The target is a Tumebacillus protein containing an RNA polymerase sigma factor 70 region 4 type 2 domain: MGMVKRDIDKGRRMADVFDYGSTAALKTALRSLHKLRLSAEQGCPTAQAILIDLKTALGEYKSDEVLGRVVVTDRQKEAIVLHLIDDRSLQETAQLLGVDPTAISHRVASGLKRMMHFLQTGRAA

The starting design is a 73-residue minibinder: SRAAEGIEILKQIAAAANRGDRAAADELVKDLSPEEQDFFDYRFNRLRRAKSPEFKRIIHRQGVGIIRLFYEQ

Co-folded model of the target and the binder:
């Protein structure tokens, strides 16, 4: 008899969505942050855990257990919040922040790498 | 109590994560609810990906706190 395999369709494997092994997976996770917040408010323990981790990595929570003080820069945070969490286009985000869209793309990419590094090490890059 | 059982499961999940043993982790949670299985699966992934013993301890302590909130509340 083999191992028990979880039914992805039944459980909505949050662990598969919120896997911090790549910046692509982290980007998808951040785009789900609103739904995550709603689930956490309803008492879902997985959503609570994920929300704490993502908001700590983004610098929205102070944590005595974070060994570095700044995970992402303010400019990286702004770009990630507007583009990924608020779902604004790169061009709209660039207009709001007064910079070129290429700068937004670079800030998001660099910020995601810093967040992933923190989620794996507990330290700022 | 349910919280104490969950904390014991988390200890065993951490041991399985240190070995990279997904099958052992799946066996530990097979009879739990889908919500509980998702939680322990997430903790397994966080512990498996953590790069240092210090960070694993932080992740573990956070997990204990959430278990207590879930079962004692």
């Amino acid at each position: 008899m083999g191992m028990v395999k979880r039914d992805i369709d039944k459980g909505r494997r949050m662990a598969d969505v919120f896997d911090y092994g790549s910046t692509a997976a982290l980007k998808t996770a951040l785009r789900s942050l609103h739904k995550l917040r709603l689930s956490a408010e309803q008492g879902c323990p997985t959503a609570q855990a994920i929300l704490i981790d993502l908001k700590t990595a983004l610098g929205e929570y102070k944590s005595d257990e974070v060994l570095g003080r700044v995970v992402v820069t303010d400019r990286q945070k702004e770009a990630i919040v507007l583009h990924l969490i608020d779902d604004r286009s790169l061009q709209e985000t660039a207009q709001l922040l007064g910079v070129d869209p290429t700068a937004i793309s670079h800030r998001v990419a660099s910020g995601l790498k810093r967040m992933m590094h923190f989620l794996q090490t507990g330290r700022a890059a | 109590s349910r919280a104490a059982e969950g904390i014991e499961i988390l200890k065993q999940i951490a041991a399985a994560a240190n070995r990279g043993d997904r099958a052992a982790a799946d066996e530990l949670v097979k009879d739990l609810s889908p919500e509980e299985q998702d939680f322990f699966d997430y903790r397994f992934n966080r512990l498996r990906r953590a790069k240092s013993p210090e960070f694993k301890r932080i992740i573990h302590r956070q997990g204990v706190g959430i278990i207590r909130l879930f079962y004692e509340q």

The site spans a target loop around R13 to G21, a helical stretch from P45 to D53, and the region around L119. The binder meets it mainly with helices 3 and 4. Nothing here is measured: all structures and outcomes are computed predictions. Each candidate is made from the running best, initially the starting design, and compared with it.

Q: Binder Y42 lies against target Y20, T46, A49 and I50 and hydrogen-bonds to Y20 and D53. Binder D41 pairs with target R13, while binder D38 only grazes the site and K30 has no stable contact. Would K30->N, D38->G, D41->E and Y42->V make binding worse or better?

A: Far worse, in the prediction. The binder shifts, its V42 meeting target A15 and its E41 pairing with target R12. Losing the tyrosine is a plausible cause, though the substitutions are not separated.

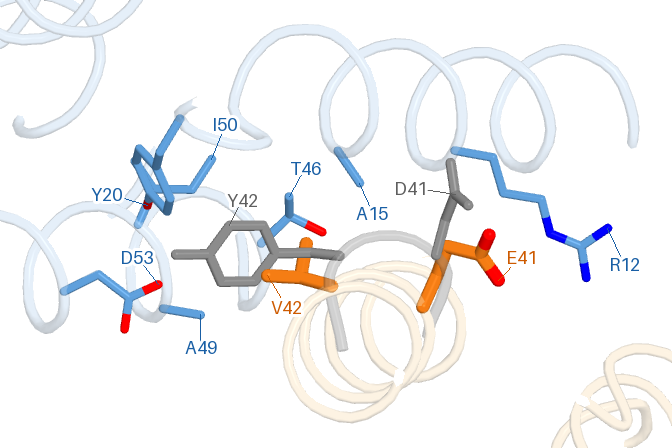
Y42->V and D41->E near target R12, A15, Y20 and D53, with old side chains gray, new ones orange and target residues blue. Here and below, any dashes link polar atoms that lie close in one sampled model; the text counts only contacts that most of the models share.

Q: Does Y42->L alone, replacing that ring and its bonds to target Y20 and D53, improve recognition?

A: No, predicted recognition worsens greatly, and no reliable binding arrangement emerges. Leucine is hydrophobic too, so the site probably needs tyrosine's shape, its hydroxyl, or both.

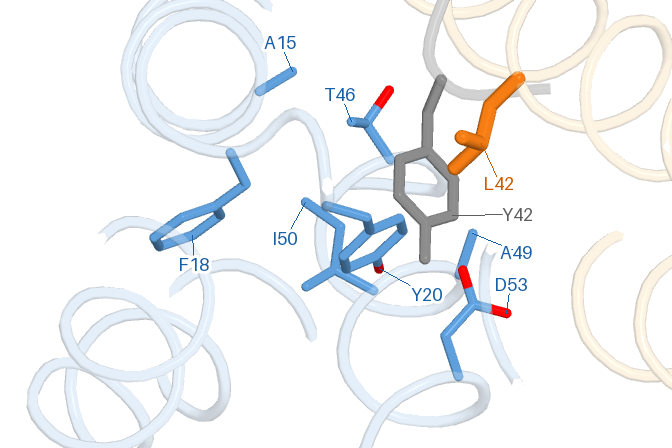
Y42->L among target F18, Y20, I50 and D53.

Q: Binder L69, on helix 4, has no lasting target contact. Is L69->N bad news for binding?

A: No, good news: predicted binding rises, and this becomes the running best. N69 hydrogen-bonds to target Q48, which leucine's side chain cannot do, and that likely explains the gain. Binder I66 also gains packing against target Q48 and I52, while binder K51 and F55 let go of target Q120.

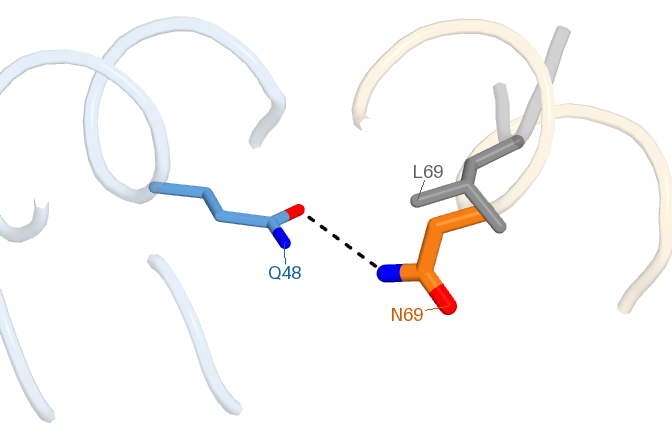
L69->N beside target Q48.

Q: Binder E35 and F70 rest on target P45, while binder R43 and Q62 brush the area around target D53. What do E35->Q, R43->K, Q62->D and F70->Y do to binding?

A: They enhance predicted binding, and all four join the running best. Q35 and Y70 still rest on target P45, K43 grazes target A49, and D62 sits near the like charge of target D53. These contacts do not explain the gain.

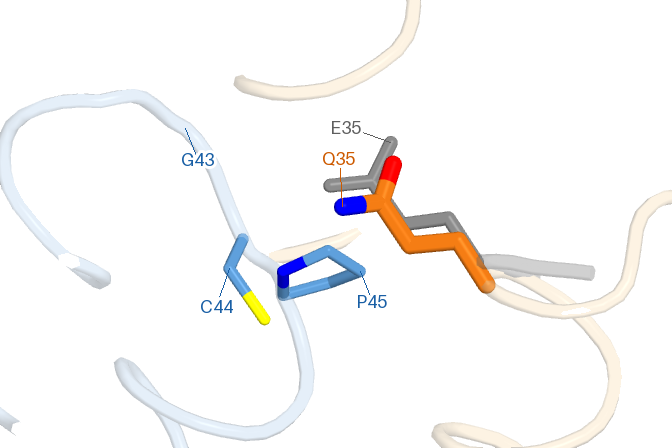
E35->Q beside target G43, C44 and P45.

Q: On helix 3, binder D38 now pairs with target R13 and hydrogen-bonds to the backbone of target M14 and A15. Binder Y42 nestles by target Y20, and binder R49 bonds to the backbone of target D19. Does the D38->E, Y42->G, R49->L candidate gain or lose affinity?

A: It loses a great deal of predicted affinity, with no dependable placement on the target. Glycine removes the tyrosine's whole side chain and tends to weaken helices, which may be enough, but the other substitutions could contribute.

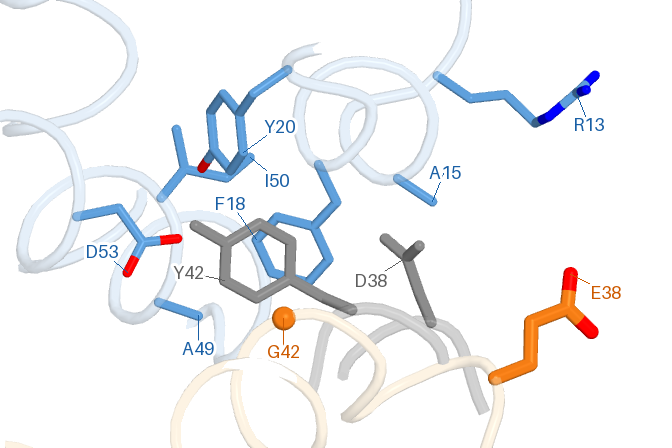
Y42->G and D38->E near target R13, A15, Y20 and D53.

Q: Binder F39 and Y70 lean on target P45, while binder D38 and Y42 hold the target loop around A15. Would D38->M, F39->L, Y42->L and Y70->H make binding worse or better?

A: Much worse, as modelled, and the complex is uncertain. Y42->L is already damaging alone in the starting design, so this says little about the other three.

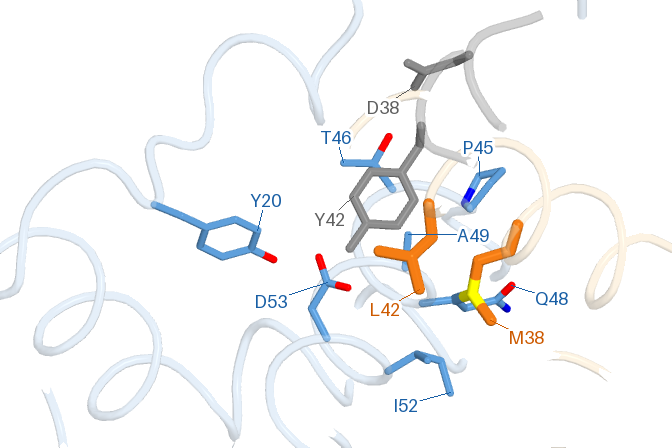
Y42->L and D38->M near target Y20, P45, T46 and D53.

Q: Does R49->N, replacing the arginine bonded to the backbone of target D19, improve recognition?

A: No; predicted recognition is about the same, and the running best stands. N49 merely brushes target Q120, and binder Q37 and D38 lose polar links to target R13. The arginine's bond appears dispensable here.

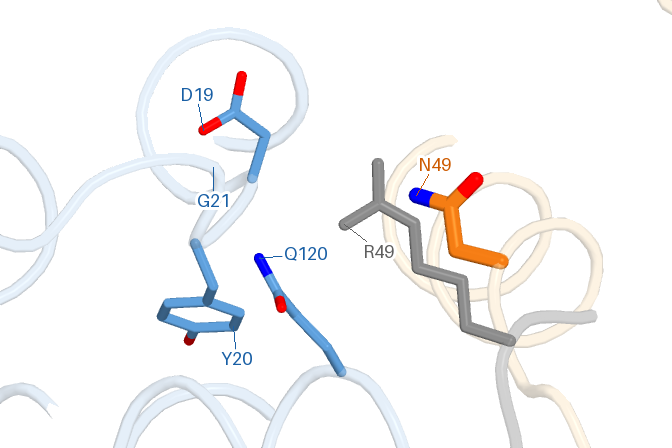
R49->N near target D19, Y20, G21 and Q120.

Q: Binder R49 bonds to target D19; on helix 4, binder E54 grazes target V66 and binder R57 has no regular partner. Are R49->A, E54->D, R57->E and D62->N, the last removing a charge near target D53, bad news?

A: Yes, predicted binding suffers badly, leaving no trustworthy pose. The binder becomes more negative overall, which may suit the acidic residues of this site poorly, but no single substitution can be blamed.

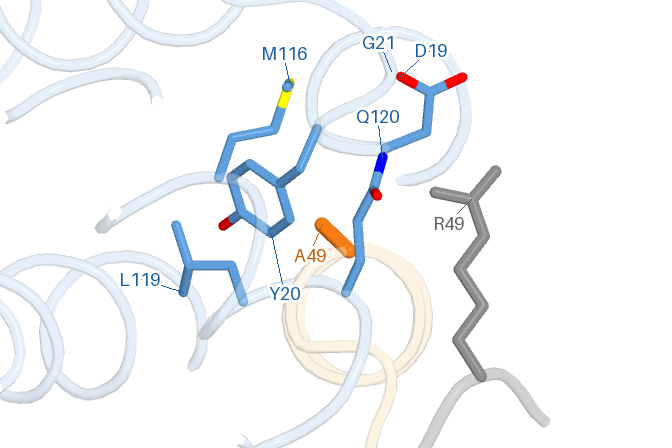
R49->A, overlaid on the earlier design's pose, near target D19, Y20 and L119.

Q: Binder Y42 hydrogen-bonds to target Y20 and D53, while binder K51, in a loop, and F55, on helix 4, touch target T121. What do Y42->F, K51->A and F55->M do?

A: They severely impair modelled binding. The binder moves, F42 lands against target T56 and F118, and binder A51 and M55 find no stable contact. The missing hydroxyl may be what positions the ring, although losing the contacts with target T121 could also matter.

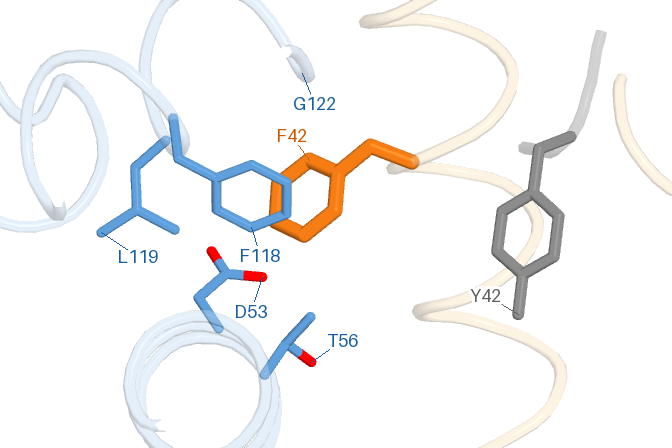
Y42->F, with the old binder overlaid on the new pose, near target D53, T56 and F118.

Q: Binder D41, on helix 3, lies against target R13 and forms a salt bridge with it. Does D41->L gain or lose affinity?

A: Neither; predicted affinity hardly moves, and the substitution is not kept. L41 still lies against target R13, so contact with arginine's hydrocarbon stem may stand in for the charge pair.

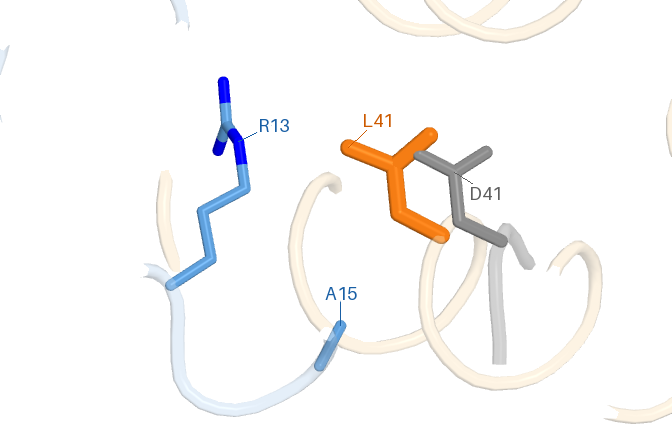
D41->L beside target R13 and A15.

Q: Binder D38 grips target R13 to A15, binder K43 skims target A49, and binder Y70 touches target P45. Would D38->I, K43->E and Y70->W make binding worse or better?

A: Far worse, by prediction. E43 and W70 keep similar contacts, but I38 meets target I8 and T46 without hydrogen bonds, and binder Y42 loses its packing against target A15 and Y20. Aspartate may secure the loop around the tyrosine, though this candidate does not isolate it.

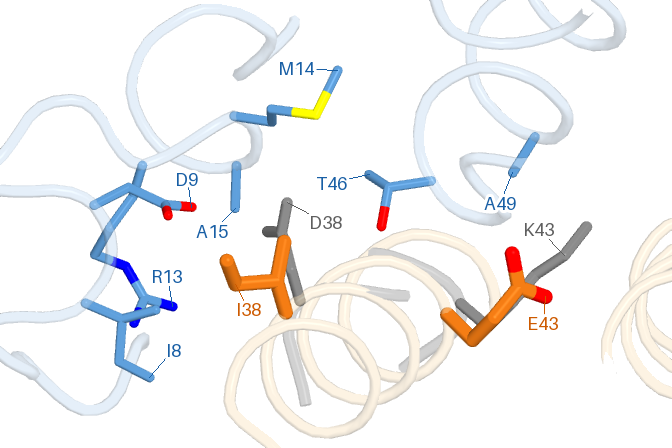
D38->I and K43->E near target I8, M14, A15, T46 and A49.

Q: Binder R48, on helix 3, has no persistent target contact. Does R48->K improve recognition?

A: No; computed recognition is essentially unaffected, and the running best stays. K48 keeps the charge and likewise lacks a partner. Binder R61 gains a salt bridge to target E65 while binder D38 loses its own to target R13, perhaps an even trade.

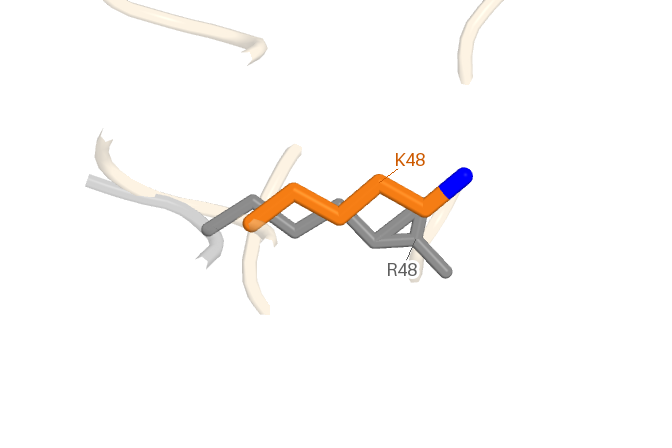
R48->K, with no target residue close enough to draw.

Q: Is R49->Y, putting a ring where arginine reaches the backbone of target D19, bad news for binding?

A: Yes, predicted binding falls sharply, and no convincing complex forms. Since asparagine is tolerated, the lost bond is an unlikely cause. A bulky, rigid ring may fit poorly beside this loop.

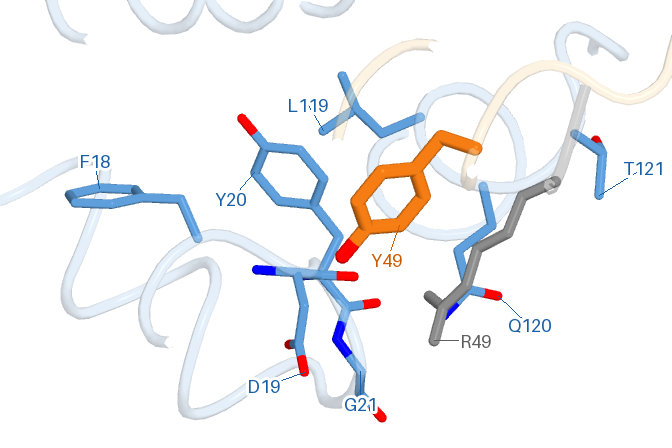
R49->Y, overlaid on the earlier design's pose, near target D19, Y20 and Q120.

Q: Binder A3 and R19, on helix 1, make no consistent target contact, whereas binder R49 bonds to target D19. What do A3->I, R19->A and R49->N do?

A: They leave predicted binding about unchanged and are not carried forward. N49 again skims target Q120, and the helix 1 substitutions probably matter little because they stay outside the interface.

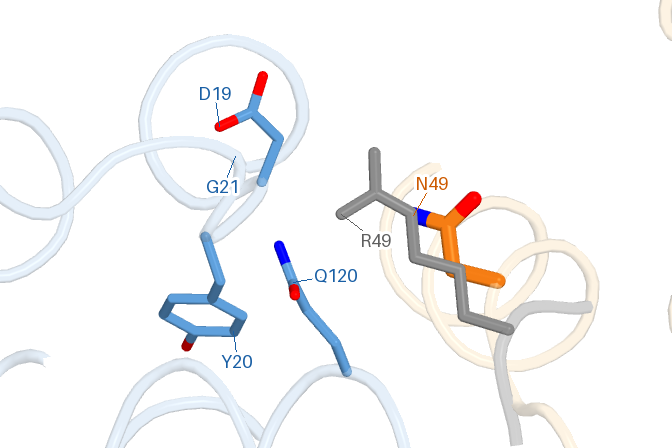
R49->N beside target D19, G21 and Q120.

Q: Binder R46, on helix 3, presses against target Y20 and L119, bonds to the latter's backbone and pairs with target D53. Does R46->L gain or lose affinity?

A: Neither; expected affinity is similar, so the running best holds. L46 retains only the contact with target Y20. Binder S52 picks up a backbone hydrogen bond with target T121 and touches target G122, which may compensate.

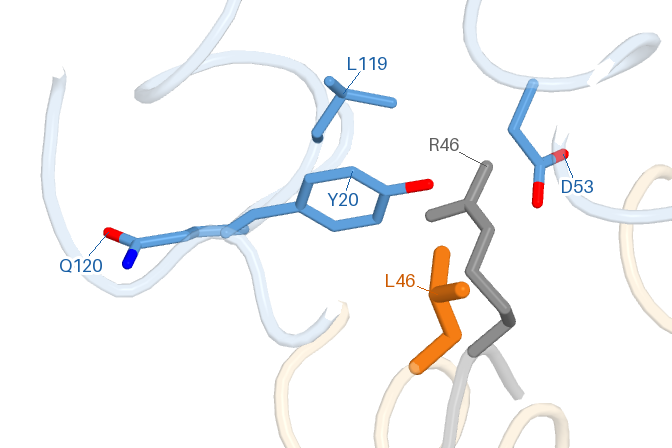
R46->L among target Y20, D53, L119 and Q120.

Q: Binder D41 pairs with target R13, binder F55 covers target T121 and G122, and binder G65, on helix 4, has no stable contact. Would D41->L, F55->A and G65->E make binding worse or better?

A: Better, in the prediction, and all three enter the running best. L41 rests on target R13, A55 touches target T121, and the binder's new E65 has no steady partner. Binder R22 gains a salt bridge with target D16, and binder R49 now forms one with target D19. Because D41->L alone is neutral, the gain probably involves the others: a smaller residue at 55 may let the binder settle, and replacing glycine may stabilize the helix.

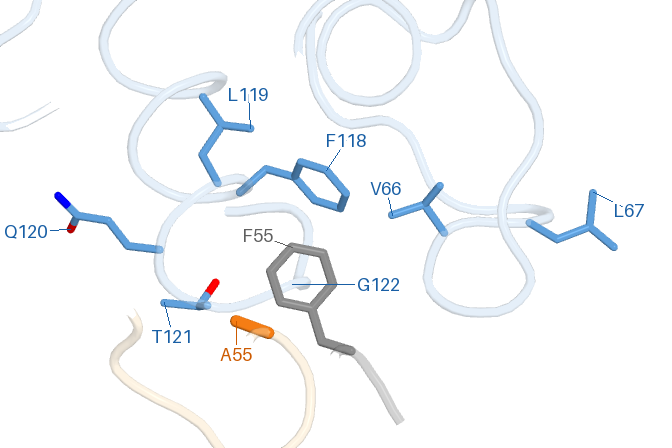
F55->A near target V66, L119, T121 and G122.

Q: Binder R49 now pairs with target D19, binder A50 in the loop grazes target Q120, and binder E54 touches target E65 and pairs with target R123. Do R49->Q, A50->E and E54->L improve recognition?

A: No, predicted recognition worsens greatly. Q49 bonds to the backbone of target D19, E50 reaches target T121 and G122, and L54 only brushes target L67. Both salt bridges vanish, and binder N45 and R48 lose contacts with target D16 and D19. Together these losses probably outweigh the new bonds.

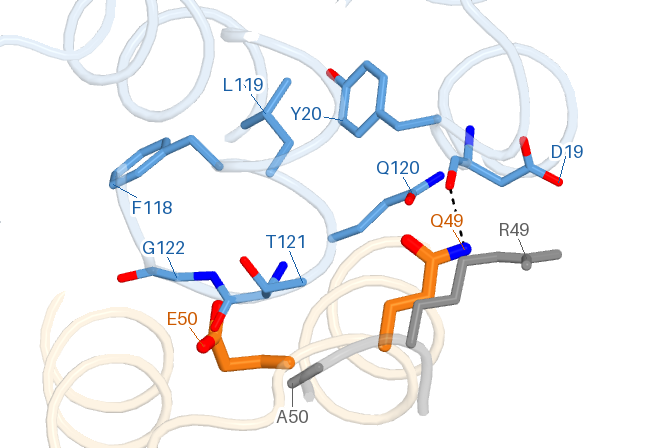
R49->Q and A50->E near target D19, Q120, T121 and G122.

Q: Binder Q35, on helix 3, sits against target P45. Is Q35->I bad news?

A: No, it is neutral news for predicted binding, and glutamine stays. I35 sits against target P45 too, suggesting that this contact needs packing surface more than a particular polar group.

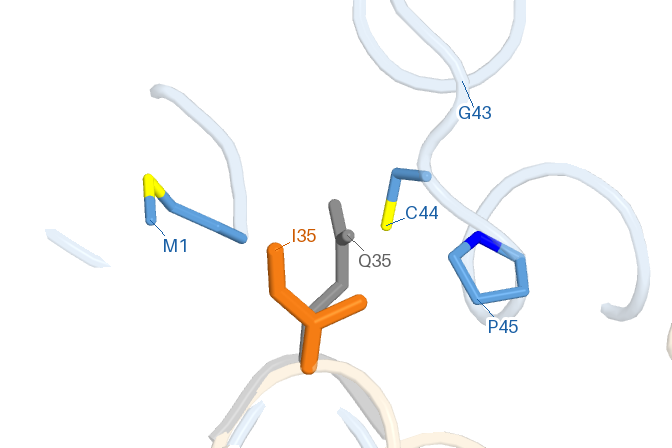
Q35->I beside target G43, C44 and P45.

The overall best is the candidate that adds D41->L, F55->A and G65->E to the earlier L69->N, E35->Q, R43->K, Q62->D and F70->Y. It is predicted to bind far better than the starting design: SRAAEGIEILKQIAAAANRGDRAAADELVKDLSPQEQDFFLYKFNRLRRAKSPEAKRIIHRDGVEIIRNYYEQ

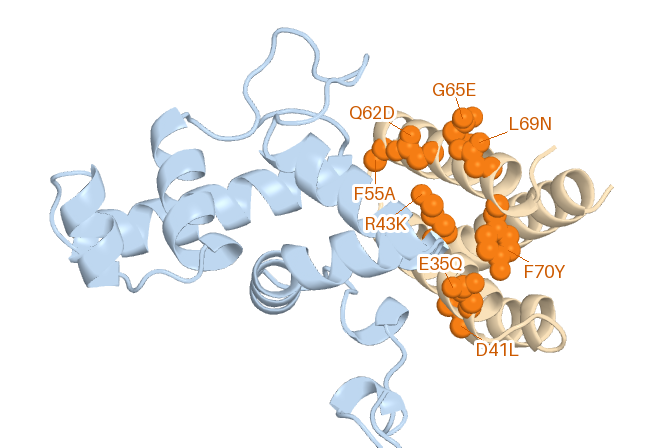
The whole final complex, with the target pale blue, the binder pale orange and side chains that differ from the start as orange spheres.

So what does this target want? The predictions favor an interface centered on binder helix 3, with tyrosine at 42, its ring among target A15, F18, Y20, T46, A49 and I50 and its hydroxyl bonding to target Y20 and D53. They also favor aspartate at binder 38, bonding to the backbone of target M14 and A15. Every candidate replacing either fares far worse, although only position 42 is tested alone.

Around that core, they favor asparagine at binder 69 and packing against target P45 from binder 35, 39, 66 and 70. The best design also matches charges, with binder R48 and R49 facing target D19 and binder E54 facing target R123, and has a small residue at binder 55, though these features are not individually shown to help. Binder 35, 41 and 46 tolerate the aliphatic replacements tried. The predictions argue against removing Y42, placing tyrosine at binder 49, or stripping several polar contacts from the interface at once.